A helical minibinder against ribosomal protein bL21

The surface covered by the binder was a set of strands and adjoining loops on bL21, a protein of the bacterial large ribosomal subunit. It offered hydrophobic side chains, hydrogen-bonding groups and charges of both signs. The starting design, 91 residues long, met it mainly with its first two helices.

Target sequence: MRAVVTVKGMQFTVEPNDIIDVPYDRKLTEGETVTLDNVLLLEKDDKTIVGEPTVKGARVIAAVKGTIRGEKVIAFKKKRRTGYKRKIGHRQSYSRLEIIEIKG

Starting binder sequence: GKKERWINRALQIIVNLLIQIAQNPKKYEMYLEIAIKLLNKLIKYIPSLKKIKRRLERLLKSRKASPKQEKEIEKIVDEIEKIAKKVKANQ

Computed backbone of the complex, before any changes:
Amino acid sequence: MRAVVTVKGMQFTVEPNDIIDVPYDRKLTEGETVTLDNVLLLEKDDKTIVGEPTVKGARVIAAVKGTIRGEKVIAFKKKRRTGYKRKIGHRQSYSRLEIIEIKG
Amino acid sequence: GKKERWINRALQIIVNLLIQIAQNPKKYEMYLEIAIKLLNKLIKYIPSLKKIKRRLERLLKSRKASPKQEKEIEKIVDEIEKIAKKVKANQ
């Protein structure tokens, strides 16, 4: 089972046991679980369910693994939209999540 | 209308899947597979997407992302965004 979710305006494609790095959120506490309920698309049994705007009843359960720092550049969209700006040297914090389960 | 909003949401999901290839190339095949399946649902409304689907299918058969493939993905994203803008203008 696969899902496409949004977290803080960013889209993530997830399967169980995935590790994803979402934009930092102080409310996400290491050792706790979080429910991601902004599910845009659910792929189940070779069927693709597209939300209107979200898939009702679909949610992703994830374990908060901690905070990491890294630099990530969104080359396609960010480059095109901010063509006169450079993103060199920006360090960003992320909240690391381990995907436990996809329900829907 | 409702159909056009659904089509635009689906097109935006595809655009974001293709952009995510640069962020997580390990999932290259998964992103393309989902994008292709979503395009299949849209072709009956926008027949020109059939050619885009075929281009994504060729990319899916590649073994890894390369600079040439990244440029092809950028072109495909641009084409999809133009289609989405046209659909949105007709709402």
């Amino acid at each position: 089972m696969r899902a496409v979710v949004t977290v803080k305006g960013m889209q993530f494609t997830v399967e169980p046991n995935d590790i994803i790095d979402v934009p930092y959120d102080r409310k996400l506490t290491e050792g706790e679980t979080v429910t991601l309920d902004n599910v845009l698309l659910l792929e189940k049994d070779d069927k693709t369910i597209v939300g209107e705007p979200t898939v009702k009843g679909a949610r992703v359960i994830a374990a908060v693994k901690g905070t990491i720092r890294g630099e990530k550049v969104i080359a396609f969209k960010k480059k095109r939209r901010t063509g006169y700006k450079r993103k060199i040297g920006h360090r960003q914090s992320y909240s690391r999540l381990e995907i436990i389960e996809i329900k829907g | 209308g409702k159909k056009e909003r659904w089509i635009n949401r689906a097109l935006q999901i595809i655009v974001n899947l293709l952009i995510q290839i640069a962020q997580n190339p390990k999932k290259y095949e998964m992103y393309l597979e989902i994008a292709i399946k979503l395009l299949n649902k849209l072709i009956k409304y926008i027949p020109s997407l059939k050619k885009i689907k075929r281009r994504l299918e060729r990319l899916l058969k590649s073994r890894k992302a390369s600079p040439k493939q990244e440029k092809e993905i950028e072109k495909i994203v641009d084409e999809i965004e133009k289609i989405a803008k046209k659909v949105k203008a007709n709402q």

All structures were computed, as was every judgment that a change strengthened, weakened or preserved binding; nothing was measured. Each mutant was made from the working design, the best so far, and compared with it.

The grip of the Y31R mutant on the target was predicted to neither tighten nor loosen. The binder's Tyr31, in helix 2, had packed on target Thr13, whereas arginine only grazed it, and binder Leu17 lost its packing there too. That packing seemed dispensable in this setting. The starting design was retained.

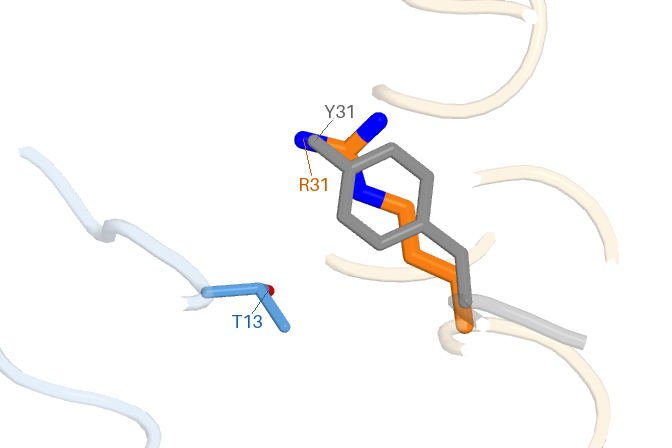
Y31R beside target Thr13, with the old side chain gray, the new one orange and target residues blue. In every panel, a dashed line is a polar contact in that particular model; a bond that most other predictions lack is treated as absent in the text.

With I19L and E70W, predicted affinity stayed put. In helix 1, Leu19 packed on target Phe76, where isoleucine had made no steady contact, while position 70 in helix 4 had no lasting contact as either residue. The added packing brought no evident benefit, and neither change was kept.

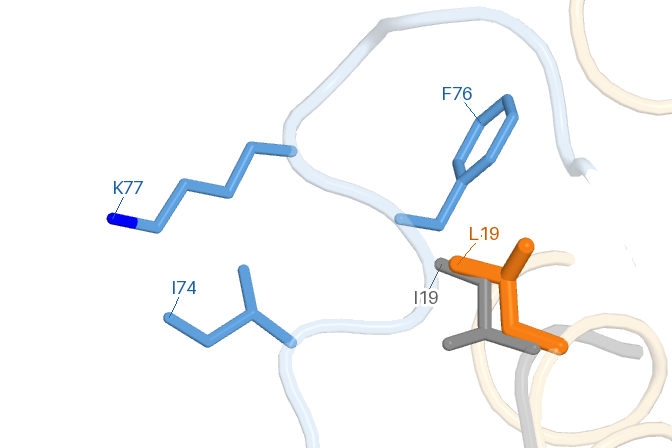
I19L with target Ile74, Phe76 and Lys77.

Q12N, L17N and K41L together yielded a binder predicted to grip more firmly. In helix 1, Asn17 hydrogen-bonded to target Thr13, on which leucine had merely packed, and position 12 brushed target Gln11 both before and after. In helix 2, Lys41 had packed on target Thr48, while leucine only skimmed Thr48 and Val50. Elsewhere, binder Gln20 gained a hydrogen bond to the backbone of Thr13, and binder Ile13 and Ile34 gained packing on target Val4 and Arg2, respectively. Pairing an amide with threonine's hydroxyl was a plausible source of the gain, though the three changes were not separated. This became the working design.

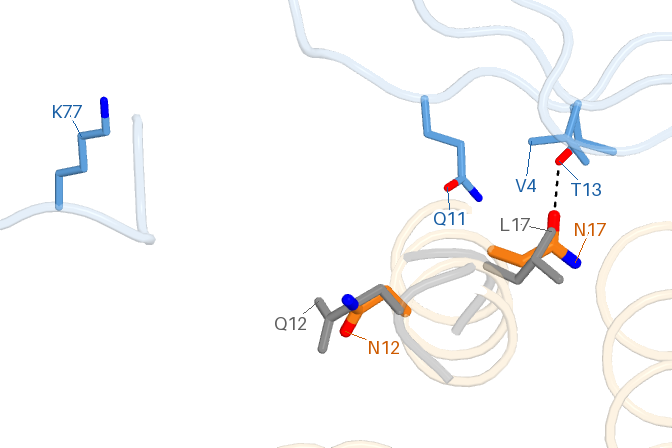
L17N and Q12N with target Val4, Gln11, Thr13 and Lys77.

In the mutant carrying R9H and L38Y, predicted recognition of the target was far poorer. Binder Arg9, in helix 1, had hydrogen-bonded to the backbone of target Gly51 and packed on Glu52 and Pro53. Binder Leu38, in helix 2, had packed on target Leu41. The mutant could not be placed reliably on the target, so either histidine's shorter reach or tyrosine's bulk might have been responsible. Both were discarded.

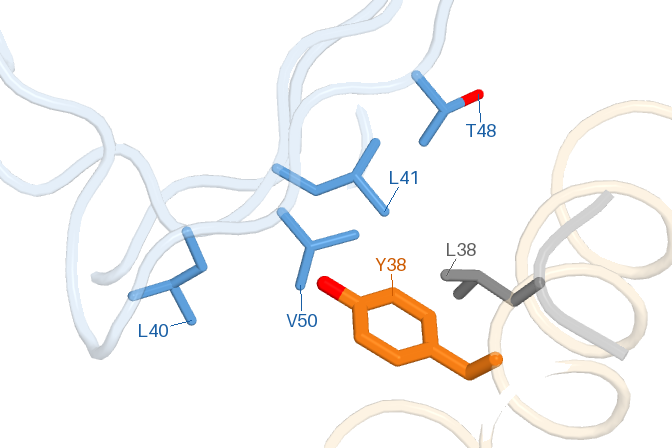
L38Y with target Leu40, Leu41, Thr48 and Val50.

The modelled grip of the K27Q and L38D mutant loosened greatly. Lys27, in the loop between the binder's first two helices, had formed salt bridges with target Glu15 and Asp18. Glutamine removed that charge, while aspartate put a charge where leucine had met a hydrophobic neighbor. Either could have been costly, but no dependable bound structure emerged to tell them apart, and the pair was dropped.

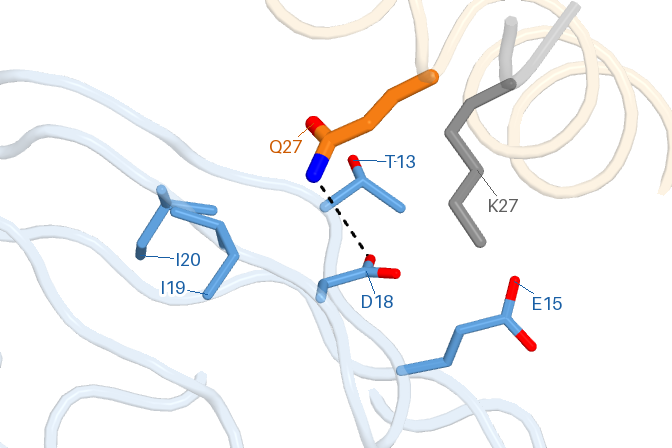
K27Q with target Thr13, Glu15, Asp18, Ile19 and Ile20.

With N17Y alone, expected affinity fell sharply. Binder Asn17 had supplied a hydrogen bond to target Thr13, and with tyrosine the model found no convincing way to bind. Since leucine had also been accommodated here, the ring was probably too large for the space. Asparagine stayed.

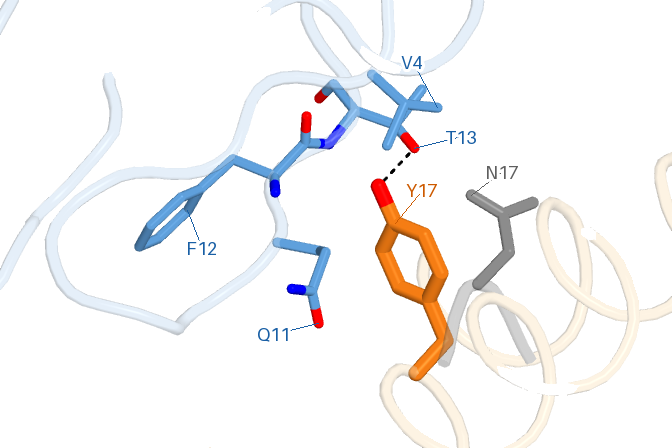
N17Y with target Val4, Gln11, Phe12 and Thr13.

I19Q yielded a binder predicted to hold about as firmly as the working design. There, binder Ile19 had come to pack on target Phe76, and glutamine gave up that contact. Its loss at little cost suggested that this patch was peripheral. The change was not adopted.

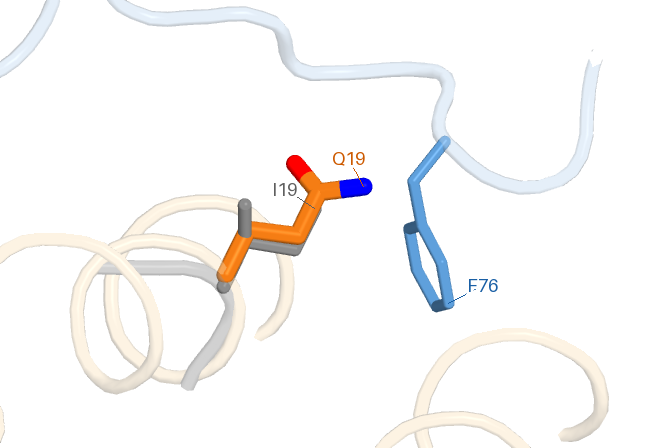
I19Q beside target Phe76.

In the R9Y mutant, computed recognition was poorer. Tyrosine packed on target Leu40, Val50, Gly51 and Pro53 and hydrogen-bonded to the backbone of Pro53. However, arginine's bond to the Gly51 backbone and its packing on Glu52 were gone, as was the packing of binder Ile13 on target Val4. Broad hydrophobic contact apparently could not replace a long, positive donor beside this acidic loop, and Arg9 remained.

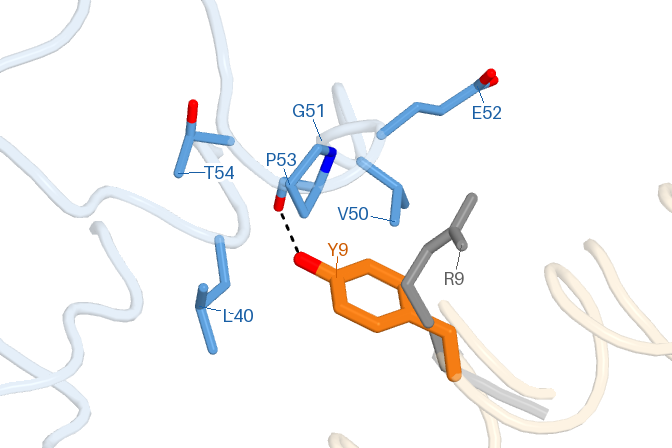
R9Y with target Leu40 and the stretch from Val50 to Thr54.

The grip of the N16T and I34Q mutant was predicted to loosen. Thr16, in helix 1, packed on target Gln11 as asparagine had. In helix 2, Ile34 had packed on target Arg2, but glutamine made only glancing contact with Val4, Thr13 and Leu41. The binder shifted, losing the backbone hydrogen bonds from its Arg9 to Gly51 and its Gln20 to Thr13, and the salt bridge from its Lys27 to Glu15. Poorer packing at position 34 may have unseated it, although N16T could have contributed. Neither was kept.

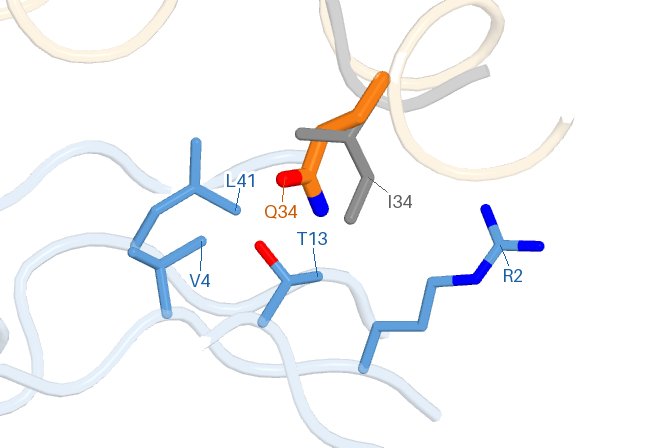
I34Q with target Arg2, Val4, Thr13 and Leu41.

With W6F, predicted affinity increased. Both tryptophan and phenylalanine at this helix 1 position packed on target Val50, so the contacts did not explain the gain. Perhaps the smaller, wholly nonpolar ring fitted the valine better. Phe6 entered the working design.

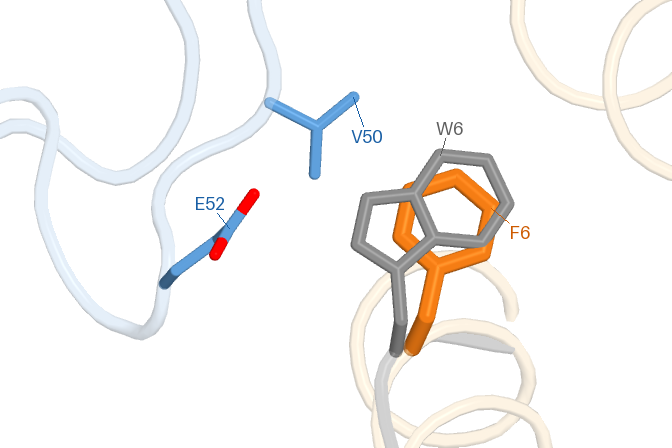
W6F with target Val50 and Glu52.

Y31F with S62K yielded a binder expected to grip more firmly. Phe31 packed on target Thr13 as tyrosine had, and loop position 62 made no steady contact before or after. Binder Ile13 lost a backbone hydrogen bond to target Gln11. Nothing in these contacts accounted for the improvement, and both changes were carried forward.

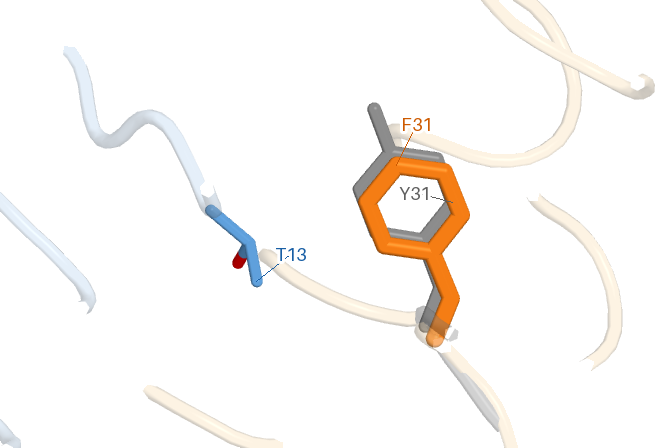
Y31F beside target Thr13.

In the L38H mutant, predicted recognition was far poorer. Binder Leu38 had rested on target Leu41, and histidine left no trustworthy model of the complex. This single change implicated position 38 directly: as tyrosine and aspartate had hinted, the site seemed to tolerate rings or polar groups badly. The change was rejected.

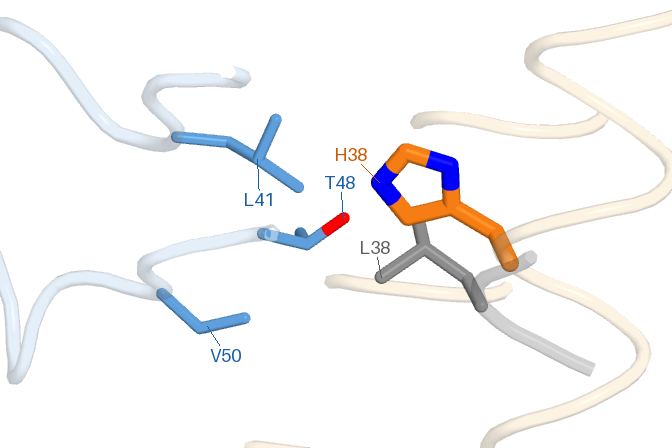
L38H with target Leu41, Thr48 and Val50.

The computed grip of the mutant combining R9K, K27N and F31T loosened greatly. Lys9 packed on target Val50 and Pro53 and bonded to the backbone of Pro53 instead of Gly51. Asn27 replaced the salt bridges to target Glu15 and Asp18 with hydrogen bonds to Asp18 and the Thr13 backbone, and Thr31 scarcely reached Thr13. The binder shifted, and its Ile13 lost packing on target Leu41. New contacts, including a salt bridge from binder Lys26 to Asp18, evidently did not compensate. No single change could be blamed, and all were dropped.

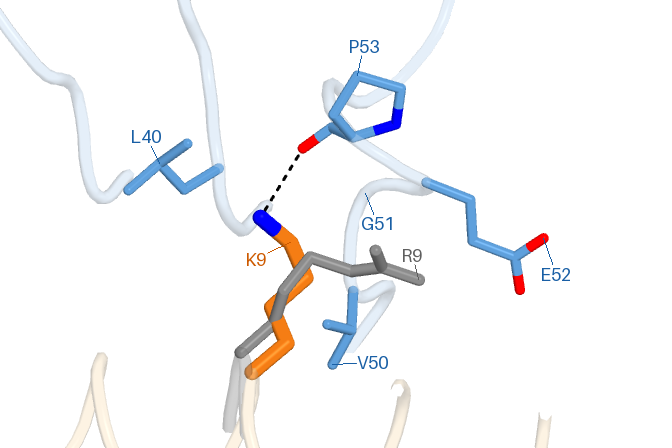
R9K with target Leu40, Val50, Gly51, Glu52 and Pro53.

With L38A and I83V, predicted affinity rose. Ala38 made only faint contact with target Leu41, on which leucine had packed, and position 83 in helix 4 had no steady contact either way. Binder Ile34 now packed on target Leu41 and Glu43. Binder Lys27 lost its salt bridge to Glu15 but bonded to the Thr13 backbone, a contact that binder Gln20 gave up. A small nonpolar residue at 38 may have let helix 2 settle better, though I83V was never tested separately. Both joined the working design.

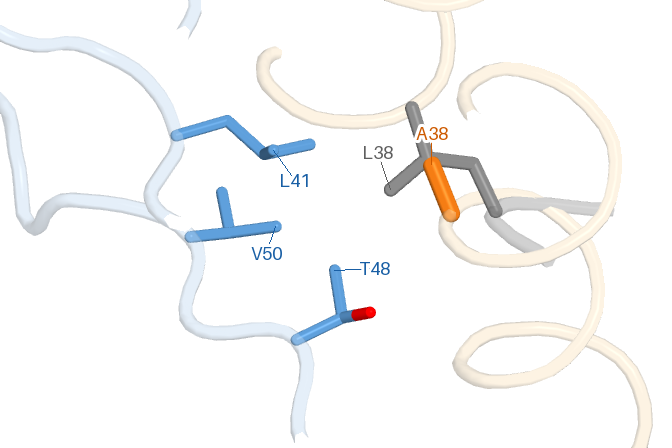
L38A with target Leu41, Thr48 and Val50.

I13V, F31L and L41Y yielded a binder predicted to grip less firmly. Binder Ile13, in helix 1, had packed on target Leu40 and Leu41; valine kept Leu40, exchanged Leu41 for Val4 and made a backbone hydrogen bond to Gln11. Leu31 still packed on target Thr13, while binder position 41 moved from Thr48 to Val50. Binder Phe6 gained contact with target Glu52, but Arg9 lost its hold on Gly51 and Glu52, and Asn12 lost a hydrogen bond it had by then formed to Gln11. These indirect losses may have mattered most. The changes were set aside.

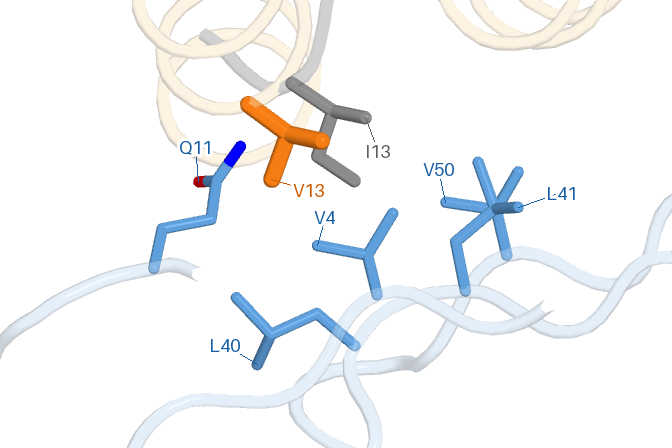
I13V with target Val4, Gln11, Leu40, Leu41 and Val50.

In the E33N and I34M mutant, modelled recognition was far poorer. Binder Glu33, in helix 2, had packed on target Arg2 and formed a salt bridge with it, whereas asparagine hardly reached it. Met34 kept isoleucine's partners and added target Thr13. Binder Lys37 lost packing on target Thr48, and the contacts of Gln20 and Lys27 rearranged. The missing salt bridge was the likeliest cause, but methionine could not be cleared. Neither change was kept.

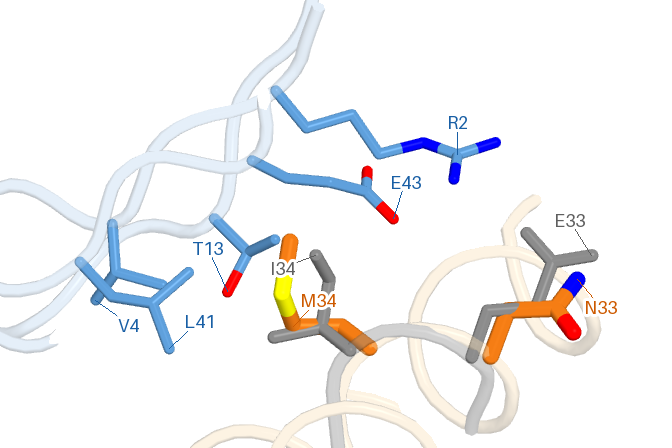
I34M and E33N with target Arg2, Val4, Thr13, Leu41 and Glu43.

The best design overall carried W6F, Q12N, L17N, Y31F, L38A, K41L, S62K and I83V. It was predicted to bind far better than the start, and its interface was modelled with confidence.

Final binder sequence: GKKERFINRALNIIVNNLIQIAQNPKKYEMFLEIAIKALNLLIKYIPSLKKIKRRLERLLKKRKASPKQEKEIEKIVDEIEKVAKKVKANQ

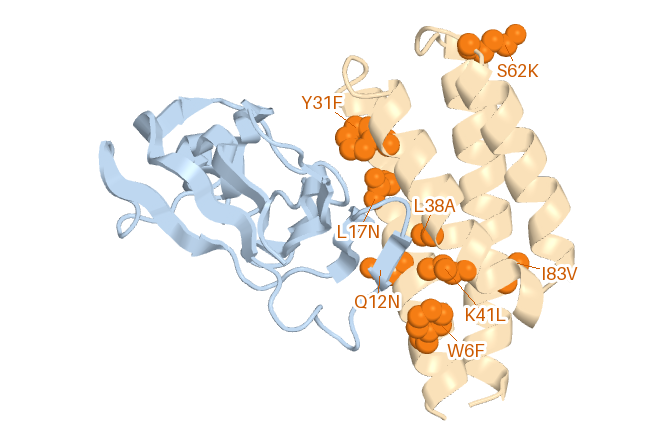
The final complex, with the target pale blue, the binder pale orange and side chains that differ from the start as orange spheres.

The predictions favored moderately sized hydrophobic side chains over the target's nonpolar patch: binder Phe6 on Val50, Ile13 on Leu40 and Leu41, and Ile34 on Leu41 and its neighbors, with a small alanine at binder position 38. Around target Gln11 and Thr13 they favored the binder amides Asn12, Asn17 and Gln20, with Met30 and Phe31 packing alongside. Long, charged binder residues completed the interface: Arg9 at the Gly51 loop, Lys27 at Asp18, Glu33 at Arg2 and Lys37 at Glu43. Many of these preferences rested on combined changes or on contacts alone. The clearest things to avoid were tyrosine at binder position 9 or 17 and histidine at 38. Tyrosine or aspartate at 38, glutamine at 34 and loss of charge at 27 or 33 were also suspect, while contact with target Phe76 appeared to offer little.